Designing a minibinder against an AraC effector-binding domain-containing protein

The target is an AraC effector-binding domain-containing protein from Bacillaceae.

Target sequence: MSNGKLTISKPQIVELDEIKLAGRSCSTTMEQKDVKIPNMVEAFHVGDIQNISNRINAPSSYGMYIDPPNWDPDKDEFTWVAAVEVSSLEELPLGLEGKVIPAGRYASLRYNPVEHKELEPYSYLYRWIKESGYEQVGDFGFEYYEPFAGVNTEYTLYFPIK

Starting binder sequence: SKKEEFERRKERIFQQMEIARAFKERNLKNLIEEYAEKLANSEDPEEREELIEEFEQRFENIENYVEMVFTYLAEQLEEVLEEEAEDEQ

Folding the sequences together gives this model.
Amino acid sequence: MSNGKLTISKPQIVELDEIKLAGRSCSTTMEQKDVKIPNMVEAFHVGDIQNISNRINAPSSYGMYIDPPNWDPDKDEFTWVAAVEVSSLEELPLGLEGKVIPAGRYASLRYNPVEHKELEPYSYLYRWIKESGYEQVGDFGFEYYEPFAGVNTEYTLYFPIK
Amino acid sequence: SKKEEFERRKERIFQQMEIARAFKERNLKNLIEEYAEKLANSEDPEEREELIEEFEQRFENIENYVEMVFTYLAEQLEEVLEEEAEDEQ
Repeated sequence: MSNGKLTISKPQIVELDEIKLAGRSCSTTMEQKDVKIPNMVEAFHVGDIQNISNRINAPSSYGMYIDPPNWDPDKDEFTWVAAVEVSSLEELPLGLEGKVIPAGRYASLRYNPVEHKELEPYSYLYRWIKESGYEQVGDFGFEYYEPFAGVNTEYTLYFPIK
Repeated sequence: SKKEEFERRKERIFQQMEIARAFKERNLKNLIEEYAEKLANSEDPEEREELIEEFEQRFENIENYVEMVFTYLAEQLEEVLEEEAEDEQ
């Protein structure tokens, strides 16, 4: 019996406009992700961000996964991108890349790693989408921070849907 | 209720401040340990000077980032307090 357990917010369906991102990526396996991703993401926020002169909507930032075609999570790598929104993808700082979050329909879930630690948010949102009659699409999803302050940062998880 | 919503928003901001404080402490501790090791393994005066300059720049970068986070959170708290005061009129 889980007396006092906090209830996670209900997922929502939202429409988003296109979001242009400048960021740094790393490739990792599911086994290594809990070391590689935080290391790269923290370094991006305390370092690379200072070189992104056309950043907009500070202090918002993003964490984006991108799966390879026919991704096998037991053995294949995937890409994680730490990024901030920019006004243009032209003339990015050395070592950074441009990415685009497409305009479209998304399912979102507000998640607090401290308060909801017993819940795995990716599986929860995936299941909720299926049970609600939607279909998750694409090879990506993202976390939205306002602002990022480490692995315990509260964030909103977004999956593209139809 | 609106009163409960205002209190929840304030509580969330305070939680974010504590998370940011811990983030700062962890990053600075790791940086100090990294450069203590590098300096312990360096005898070349020119190399040591470069390490100290790198350390100082990275230390400042961490402080600047976290200061931005705290400034933003303080502004968010001010907005909640202003909205709460207007709601009570």

None of these binders has been made or assayed, so every structure and outcome here is a computed prediction.

The first design applies R26Y+N61E+Y65H to the starting binder, our initial incumbent. Binder Arg26, on helix 1, forms a salt bridge with target Glu42. On helix 2, Asn61 contacts target Gln50, while Tyr65 lies against target His45 and Val46 and hydrogen-bonds to the Phe148 backbone. The replacements are predicted to diminish binding greatly. His65 preserves the tyrosine's contacts, but the salt bridge disappears, as does a backbone hydrogen bond between position 61 and target Gln50. Either loss could contribute.

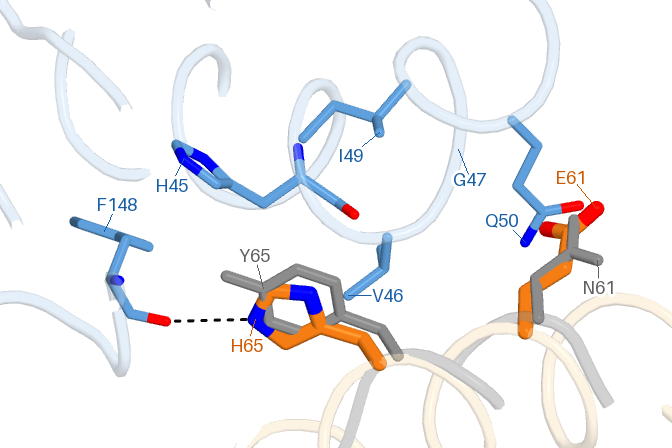
Y65H+N61E near target His45, Val46, Gln50 and Phe148, with old side chains gray, new ones orange and target residues blue. Dashes in these pictures mark polar contacts in a single prediction; the description keeps to bonds found in a majority of the models.

Next comes R12Y+Q16M+Y72K. Binder Arg12 and Gln16 only graze the target, whereas Tyr72 rests on target Pro59, Glu146 and Pro147 and hydrogen-bonds to that glutamate. Predicted binding is sharply diminished, and the binder cannot be placed reliably. Aromatic rings stack well against prolines, so trading one for a flexible lysine is a plausible cause.

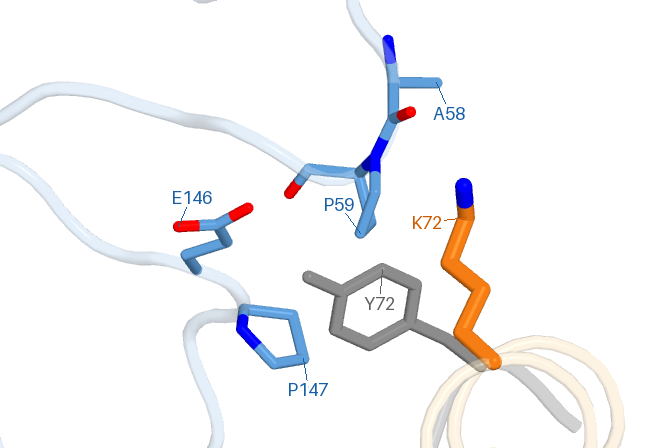
Y72K overlaid on the incumbent's pose, beside target Pro59, Glu146 and Pro147.

F23L+N30R changes binder Phe23, which sits among target Glu42, Val46 and the loop from Phe148 to Gly150, and binder Asn30, which has no stable partner. The pair is predicted to boost binding and becomes the incumbent. Leu23 keeps most of the ring's contacts, Arg30 forms a salt bridge with target Glu42, and binder Ile19 and Val69 gain contacts with the loop. The smaller leucine may let the helices settle closer, although its effect cannot be separated from the arginine's.

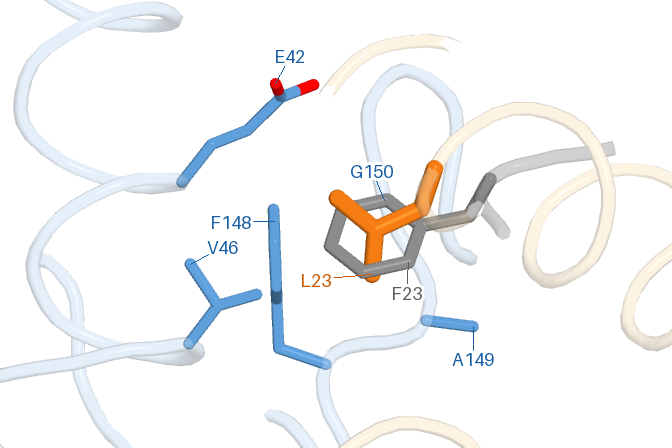
F23L among target Glu42, Val46, Phe148, Ala149 and Gly150.

N61F+Y72R alters binder Asn61, beside target Gln50, and binder Tyr72, over target Pro59 and Pro147. This is predicted to diminish binding severely, leaving no dependable bound arrangement. Arginine could in principle pair with target Glu146, but the neighboring prolines may need a ring more than the glutamate needs a charge.

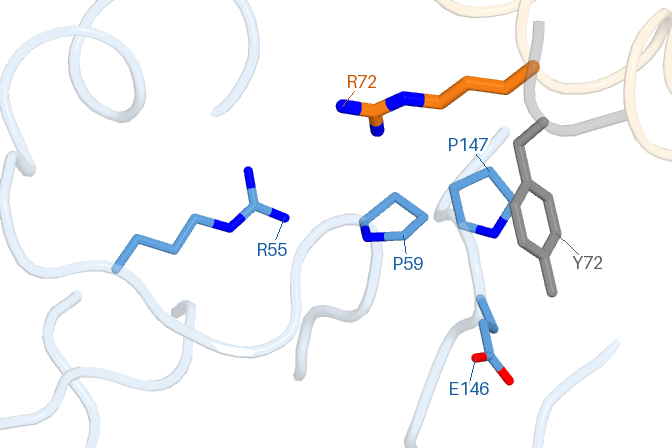
Y72R with target Arg55, Pro59, Glu146 and Pro147.

In E11Q+Y72M, the same binder tyrosine changes along with Glu11, which makes no lasting contact. Modelled binding is greatly diminished, again without a reliable placement. Since position 11 lies off the interface, suspicion falls on Met72: a hydrophobic chain alone seems a poor substitute for a flat aromatic face.

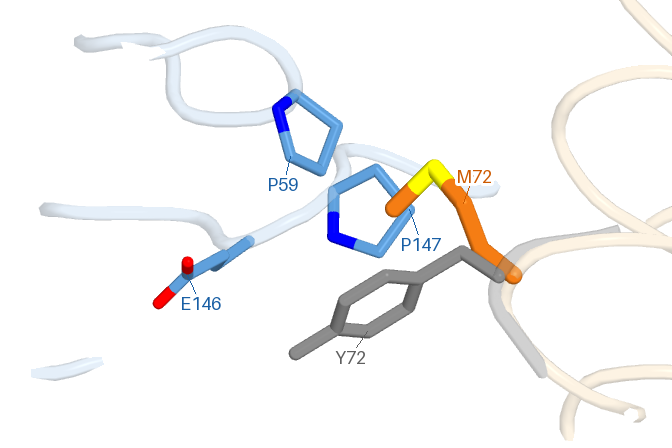
Y72M overlaid on the incumbent's pose, near target Pro59, Glu146 and Pro147.

R8Y+R12M+L23G works along binder helix 1. Here Arg8 has no steady partner, Arg12 forms a salt bridge with target Glu115, and Leu23 nestles against target Glu42, Val46, Ala149 and Gly150. The combination is expected to diminish binding heavily. No trustworthy complex emerges, but glycine would empty the leucine's space and methionine cannot form the salt bridge, so both are reasonable suspects.

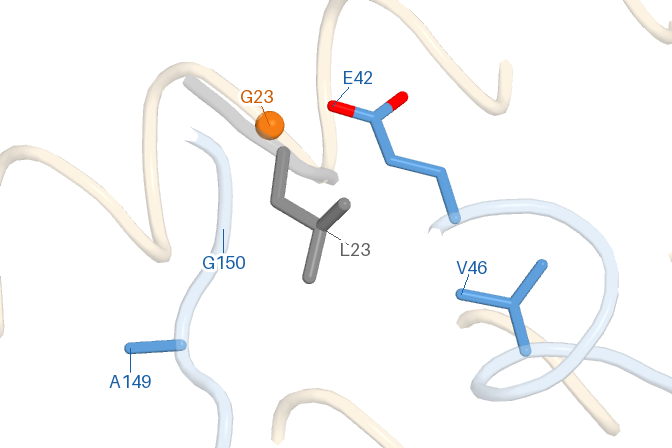
L23G overlaid on the incumbent's pose, with target Glu42, Val46, Ala149 and Gly150.

R8V+L23I replaces the binder's unengaged Arg8 and swaps Leu23, next to target Val46, for its isomer. Computed binding is much diminished. The binder shifts, Ile23 finds no stable contact, and binder Gln15 and Val69 let go of target Asn112 and Pro147, respectively. Isoleucine branches nearer the backbone than leucine, which suggests that shape matters here as well as hydrophobicity.

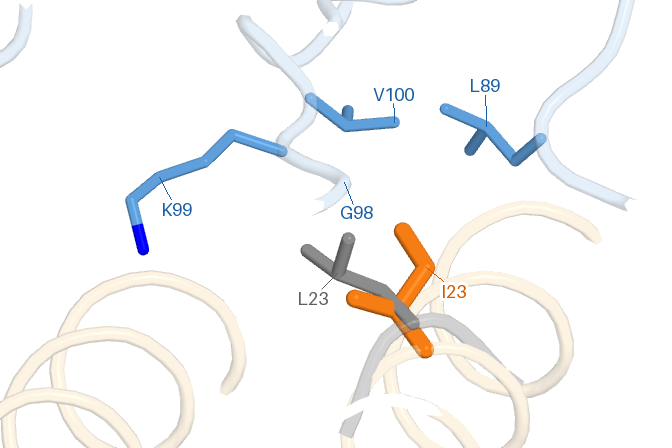
L23I, with the incumbent overlaid on the variant's pose, near target Leu89, Gly98, Lys99 and Val100.

A20Y+L23F+M68R restores the binder's original phenylalanine beside target Val46. It also changes Ala20, which brushes target Ala149, and Met68, which leans on target Pro59. These replacements are predicted to diminish binding greatly, and the binder's position becomes uncertain. Added rings may crowd the target loop, while arginine puts charge at a nonpolar contact.

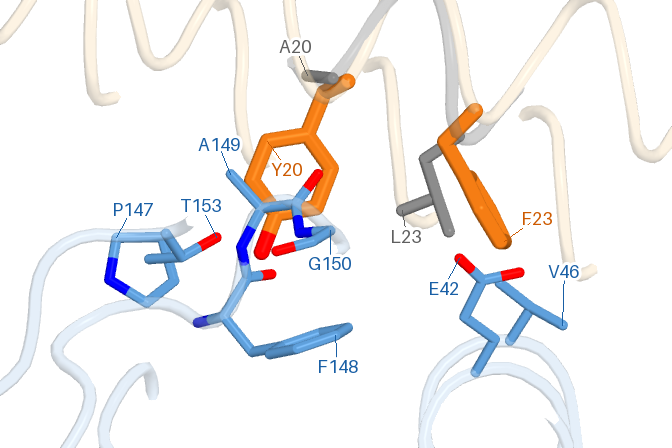
L23F+A20Y overlaid on the incumbent's pose, near target Glu42, Val46, Phe148 and Ala149.

With R8K+I19R, binder Arg8 has no regular contact to lose, while Ile19 lies across target Ala149, Gly150 and Asn152. The prediction is strongly diminished binding. Arg19 still touches target Ala149 and hydrogen-bonds to the Asn152 backbone, but binder Gln15 loses target Asn112 and Val114. The new bond probably fails to repay the disruption of fitting a long, charged side chain here.

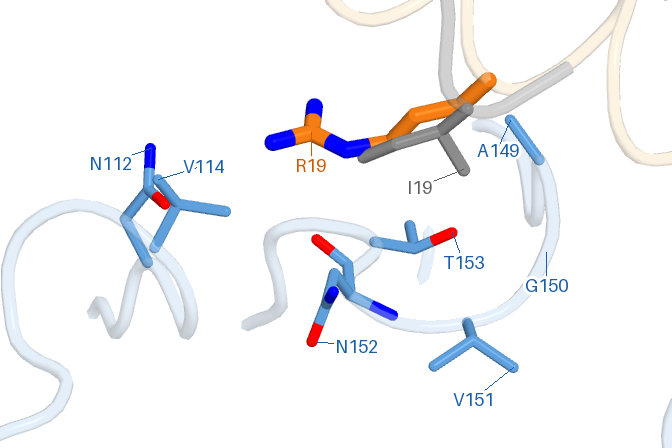
I19R near target Asn112, Val114, Ala149, Gly150 and Asn152.

Q15N+I19G+F70L replaces binder Gln15, which hydrogen-bonds to target Asn112 and touches Val114, along with Ile19 on the target loop and Phe70, which has no steady target contact. The set is predicted to boost binding and is carried forward as the incumbent. Asn15 retains target Val114 and gains a backbone hydrogen bond with Asn152. Gly19 merely skims the loop, yet binder Gln16 now bonds to the target's Glu154 backbone, and binder Ala20 bonds backbone to backbone with target Ala149. Glycine usually costs helix stability, but here it may let the helix approach closely enough for these bonds.

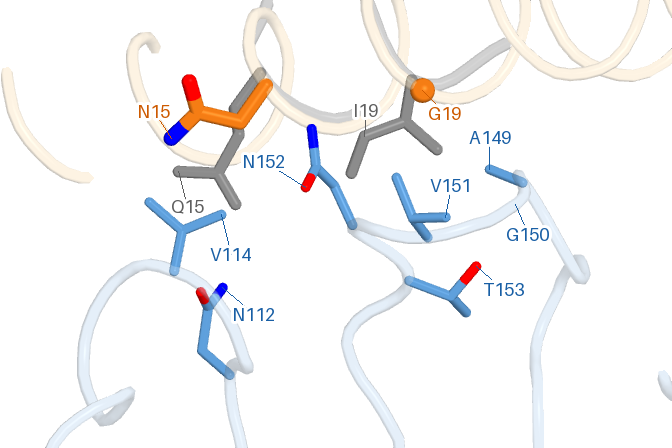
I19G+Q15N with target Asn112, Val114 and the loop from Ala149 to Thr153.

E18D+V69L shortens binder Glu18, at the fringe of target Asn152, and enlarges Val69, which sits on target Pro147 and Ala149. Predicted binding is diminished. Leu69 keeps the same partners, while binder Leu23 loses target Val46. Extra bulk might nudge the binder outward, but the contacts give no clear explanation.

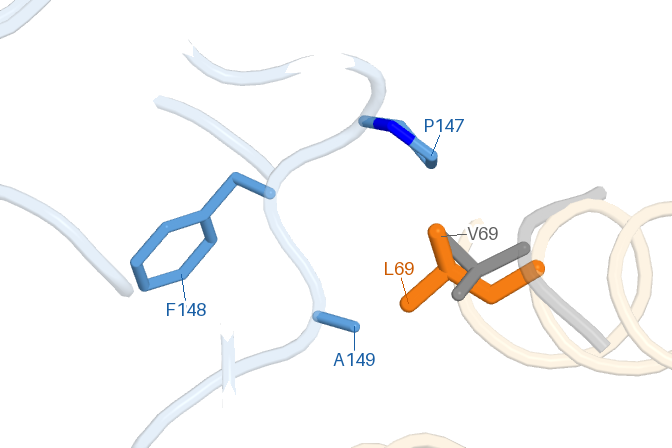
V69L against target Pro147, Phe148 and Ala149.

R8E+Q16S+R30N changes polar binder residues. In this incumbent, Arg8 touches target Leu6, Gln16 bonds to the target's Glu154 backbone, and Arg30 engages target Asn39 and Glu42. The design is predicted to diminish binding. All those interactions lapse, probably because the new side chains are too short, and Glu8 brings a like charge near target Glu115. No single replacement can be blamed.

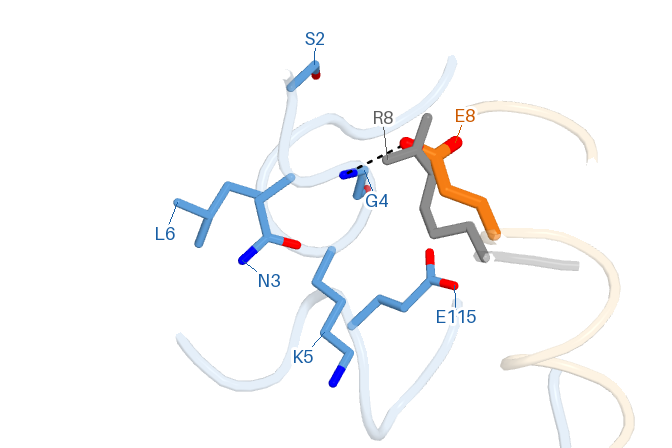
R8E near target Lys5, Leu6 and Glu115.

On binder helix 2, I62V+Y72W trims Ile62, which meets target Val46, and enlarges the ring over target Pro59, Glu146 and Pro147. Computed binding is essentially unchanged, so the incumbent stays. Both new residues keep their predecessors' partners. The tolerance of tryptophan supports the idea that this patch wants a broad aromatic face.

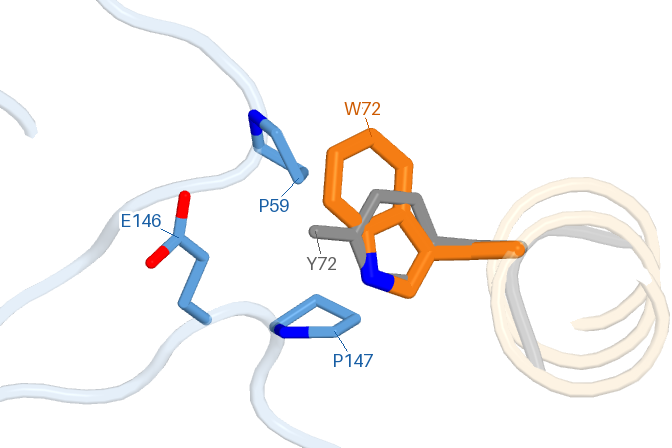
Y72W over target Pro59, Glu146 and Pro147.

G19I+L23F returns two binder positions to their starting residues: Gly19, just off the target loop, and Leu23, now against target Glu42, Val46 and Phe148. The reversal is predicted to diminish binding greatly. Both larger side chains touch the loop extensively, but binder Asn15 and Gln16 lose their hydrogen bonds to the target. Bulk here seems to prop the helix away, so more side-chain contact need not mean a better fit.

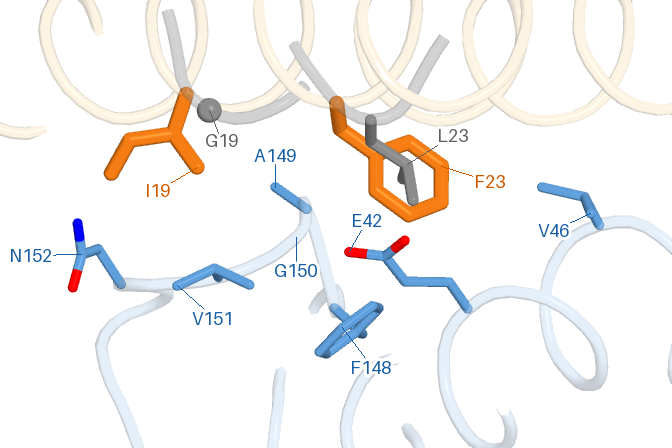
L23F+G19I with target Glu42, Val46 and the loop from Phe148 to Asn152.

R12K+R30Y replaces binder Arg12, paired with target Glu115, and Arg30, linked to target Asn39 and Glu42. Predicted binding holds about level, and the incumbent remains. Lys12 finds another salt bridge, with target Glu154, while Tyr30 only grazes target Asn39. Either positive residue appears to serve at position 12, and the bonds of Arg30 look dispensable.

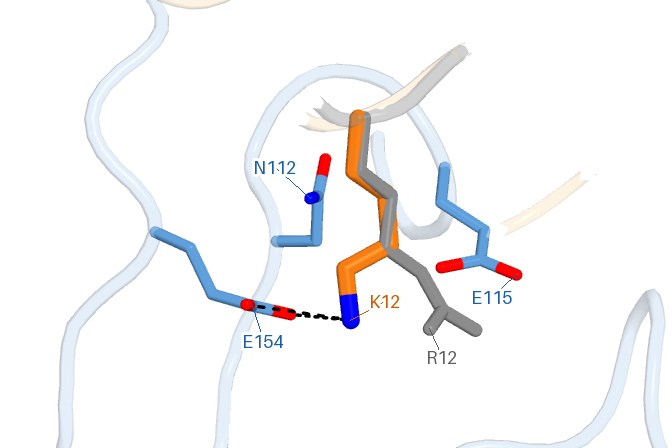
R12K near target Asn112, Glu115 and Glu154.

S1E+G19L+A20V changes the binder's unengaged Ser1, its loop-facing Gly19, and Ala20, whose backbone bonds to target Ala149. Together they are expected to diminish binding. Leu19 and Val20 both contact the loop, but the hydrogen bonds from binder positions 15, 16 and 20 vanish. As with isoleucine at position 19, larger side chains apparently obstruct a close approach.

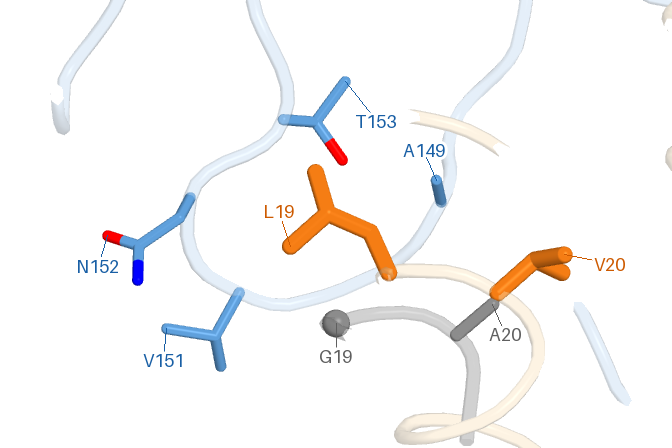
G19L+A20V beside target Ala149, Val151, Asn152 and Thr153.

S1F+Q16Y+Y72H alters the binder's free Ser1, Gln16 at the target's Glu154 backbone, and Tyr72 on the target prolines. Modelled binding is diminished. Tyr16 bonds instead to the target's Pro147 backbone and touches Ala149 and Thr153, while His72 keeps the prolines but loses target Glu146. The redirected bond or the smaller ring could be responsible.

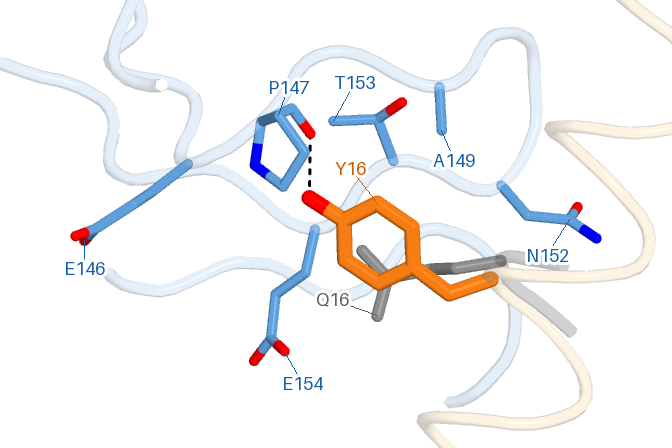
Q16Y among target Pro147, Ala149, Thr153 and Glu154.

N27H+R30N replaces binder Asn27, which hydrogen-bonds to target Glu42 and touches Val46, and Arg30, which shares that glutamate. Binding is predicted to stay much the same, and the incumbent is retained. His27 preserves the asparagine's interactions and also rests against target Glu42, whereas Asn30 has no steady partner. Again Arg30 seems optional, though histidine may partly compensate.

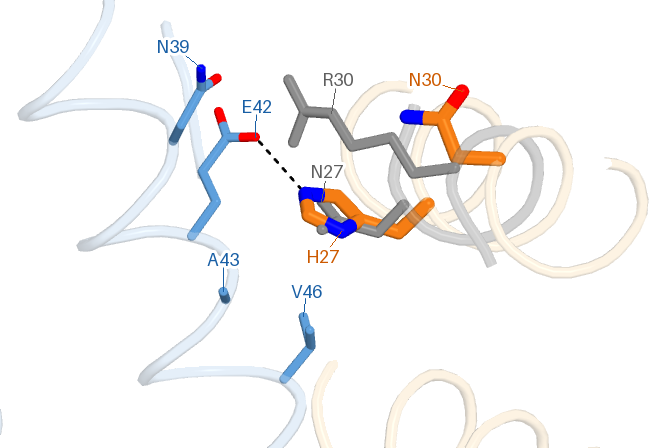
N27H+R30N near target Asn39, Glu42, Ala43 and Val46.

The best design overall carries Q15N+I19G+F23L+N30R+F70L. Its interface is modelled with confidence, and the replacements together are predicted to boost binding greatly over the start.

Final binder sequence: SKKEEFERRKERIFNQMEGARALKERNLKRLIEEYAEKLANSEDPEEREELIEEFEQRFENIENYVEMVLTYLAEQLEEVLEEEAEDEQ

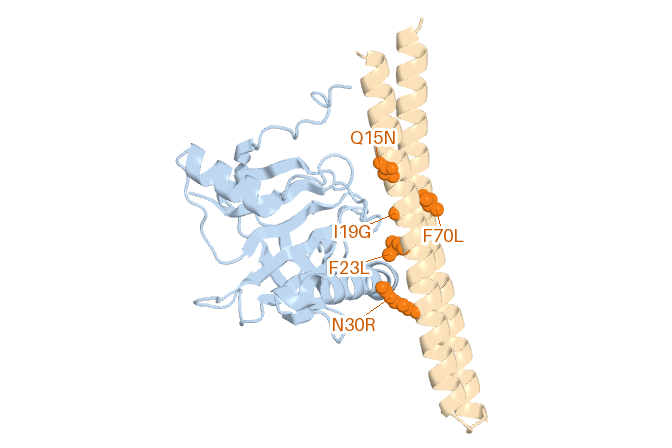
The final complex, with the target pale blue, the binder pale orange and side chains that differ from the start as orange spheres.

The predictions favor a binder whose helix 1 lies close against the target loop from Ala149 to Glu154. That means small residues, Gly19 and Ala20, with Asn15 and Gln16 placed for hydrogen bonds involving the backbone. Binder position 23 does best with leucine against target Glu42, Val46 and Phe148. Binder Arg26 and a hydrogen-bonding residue at 27 complement target Glu42, and a positive residue at 12 suits target Glu115 or Glu154, while position 30 is more forgiving.

On binder helix 2, the predictions favor tyrosine or tryptophan at 72, over target Pro59 and Pro147, supported by Tyr65, Met68, Val69 and isoleucine or valine at 62. They argue against bulk at 19 and 20, against glycine, isoleucine or phenylalanine at 23, and against nonaromatic residues at 72. Because every design combines replacements, each of these preferences is an inference from the overall pattern.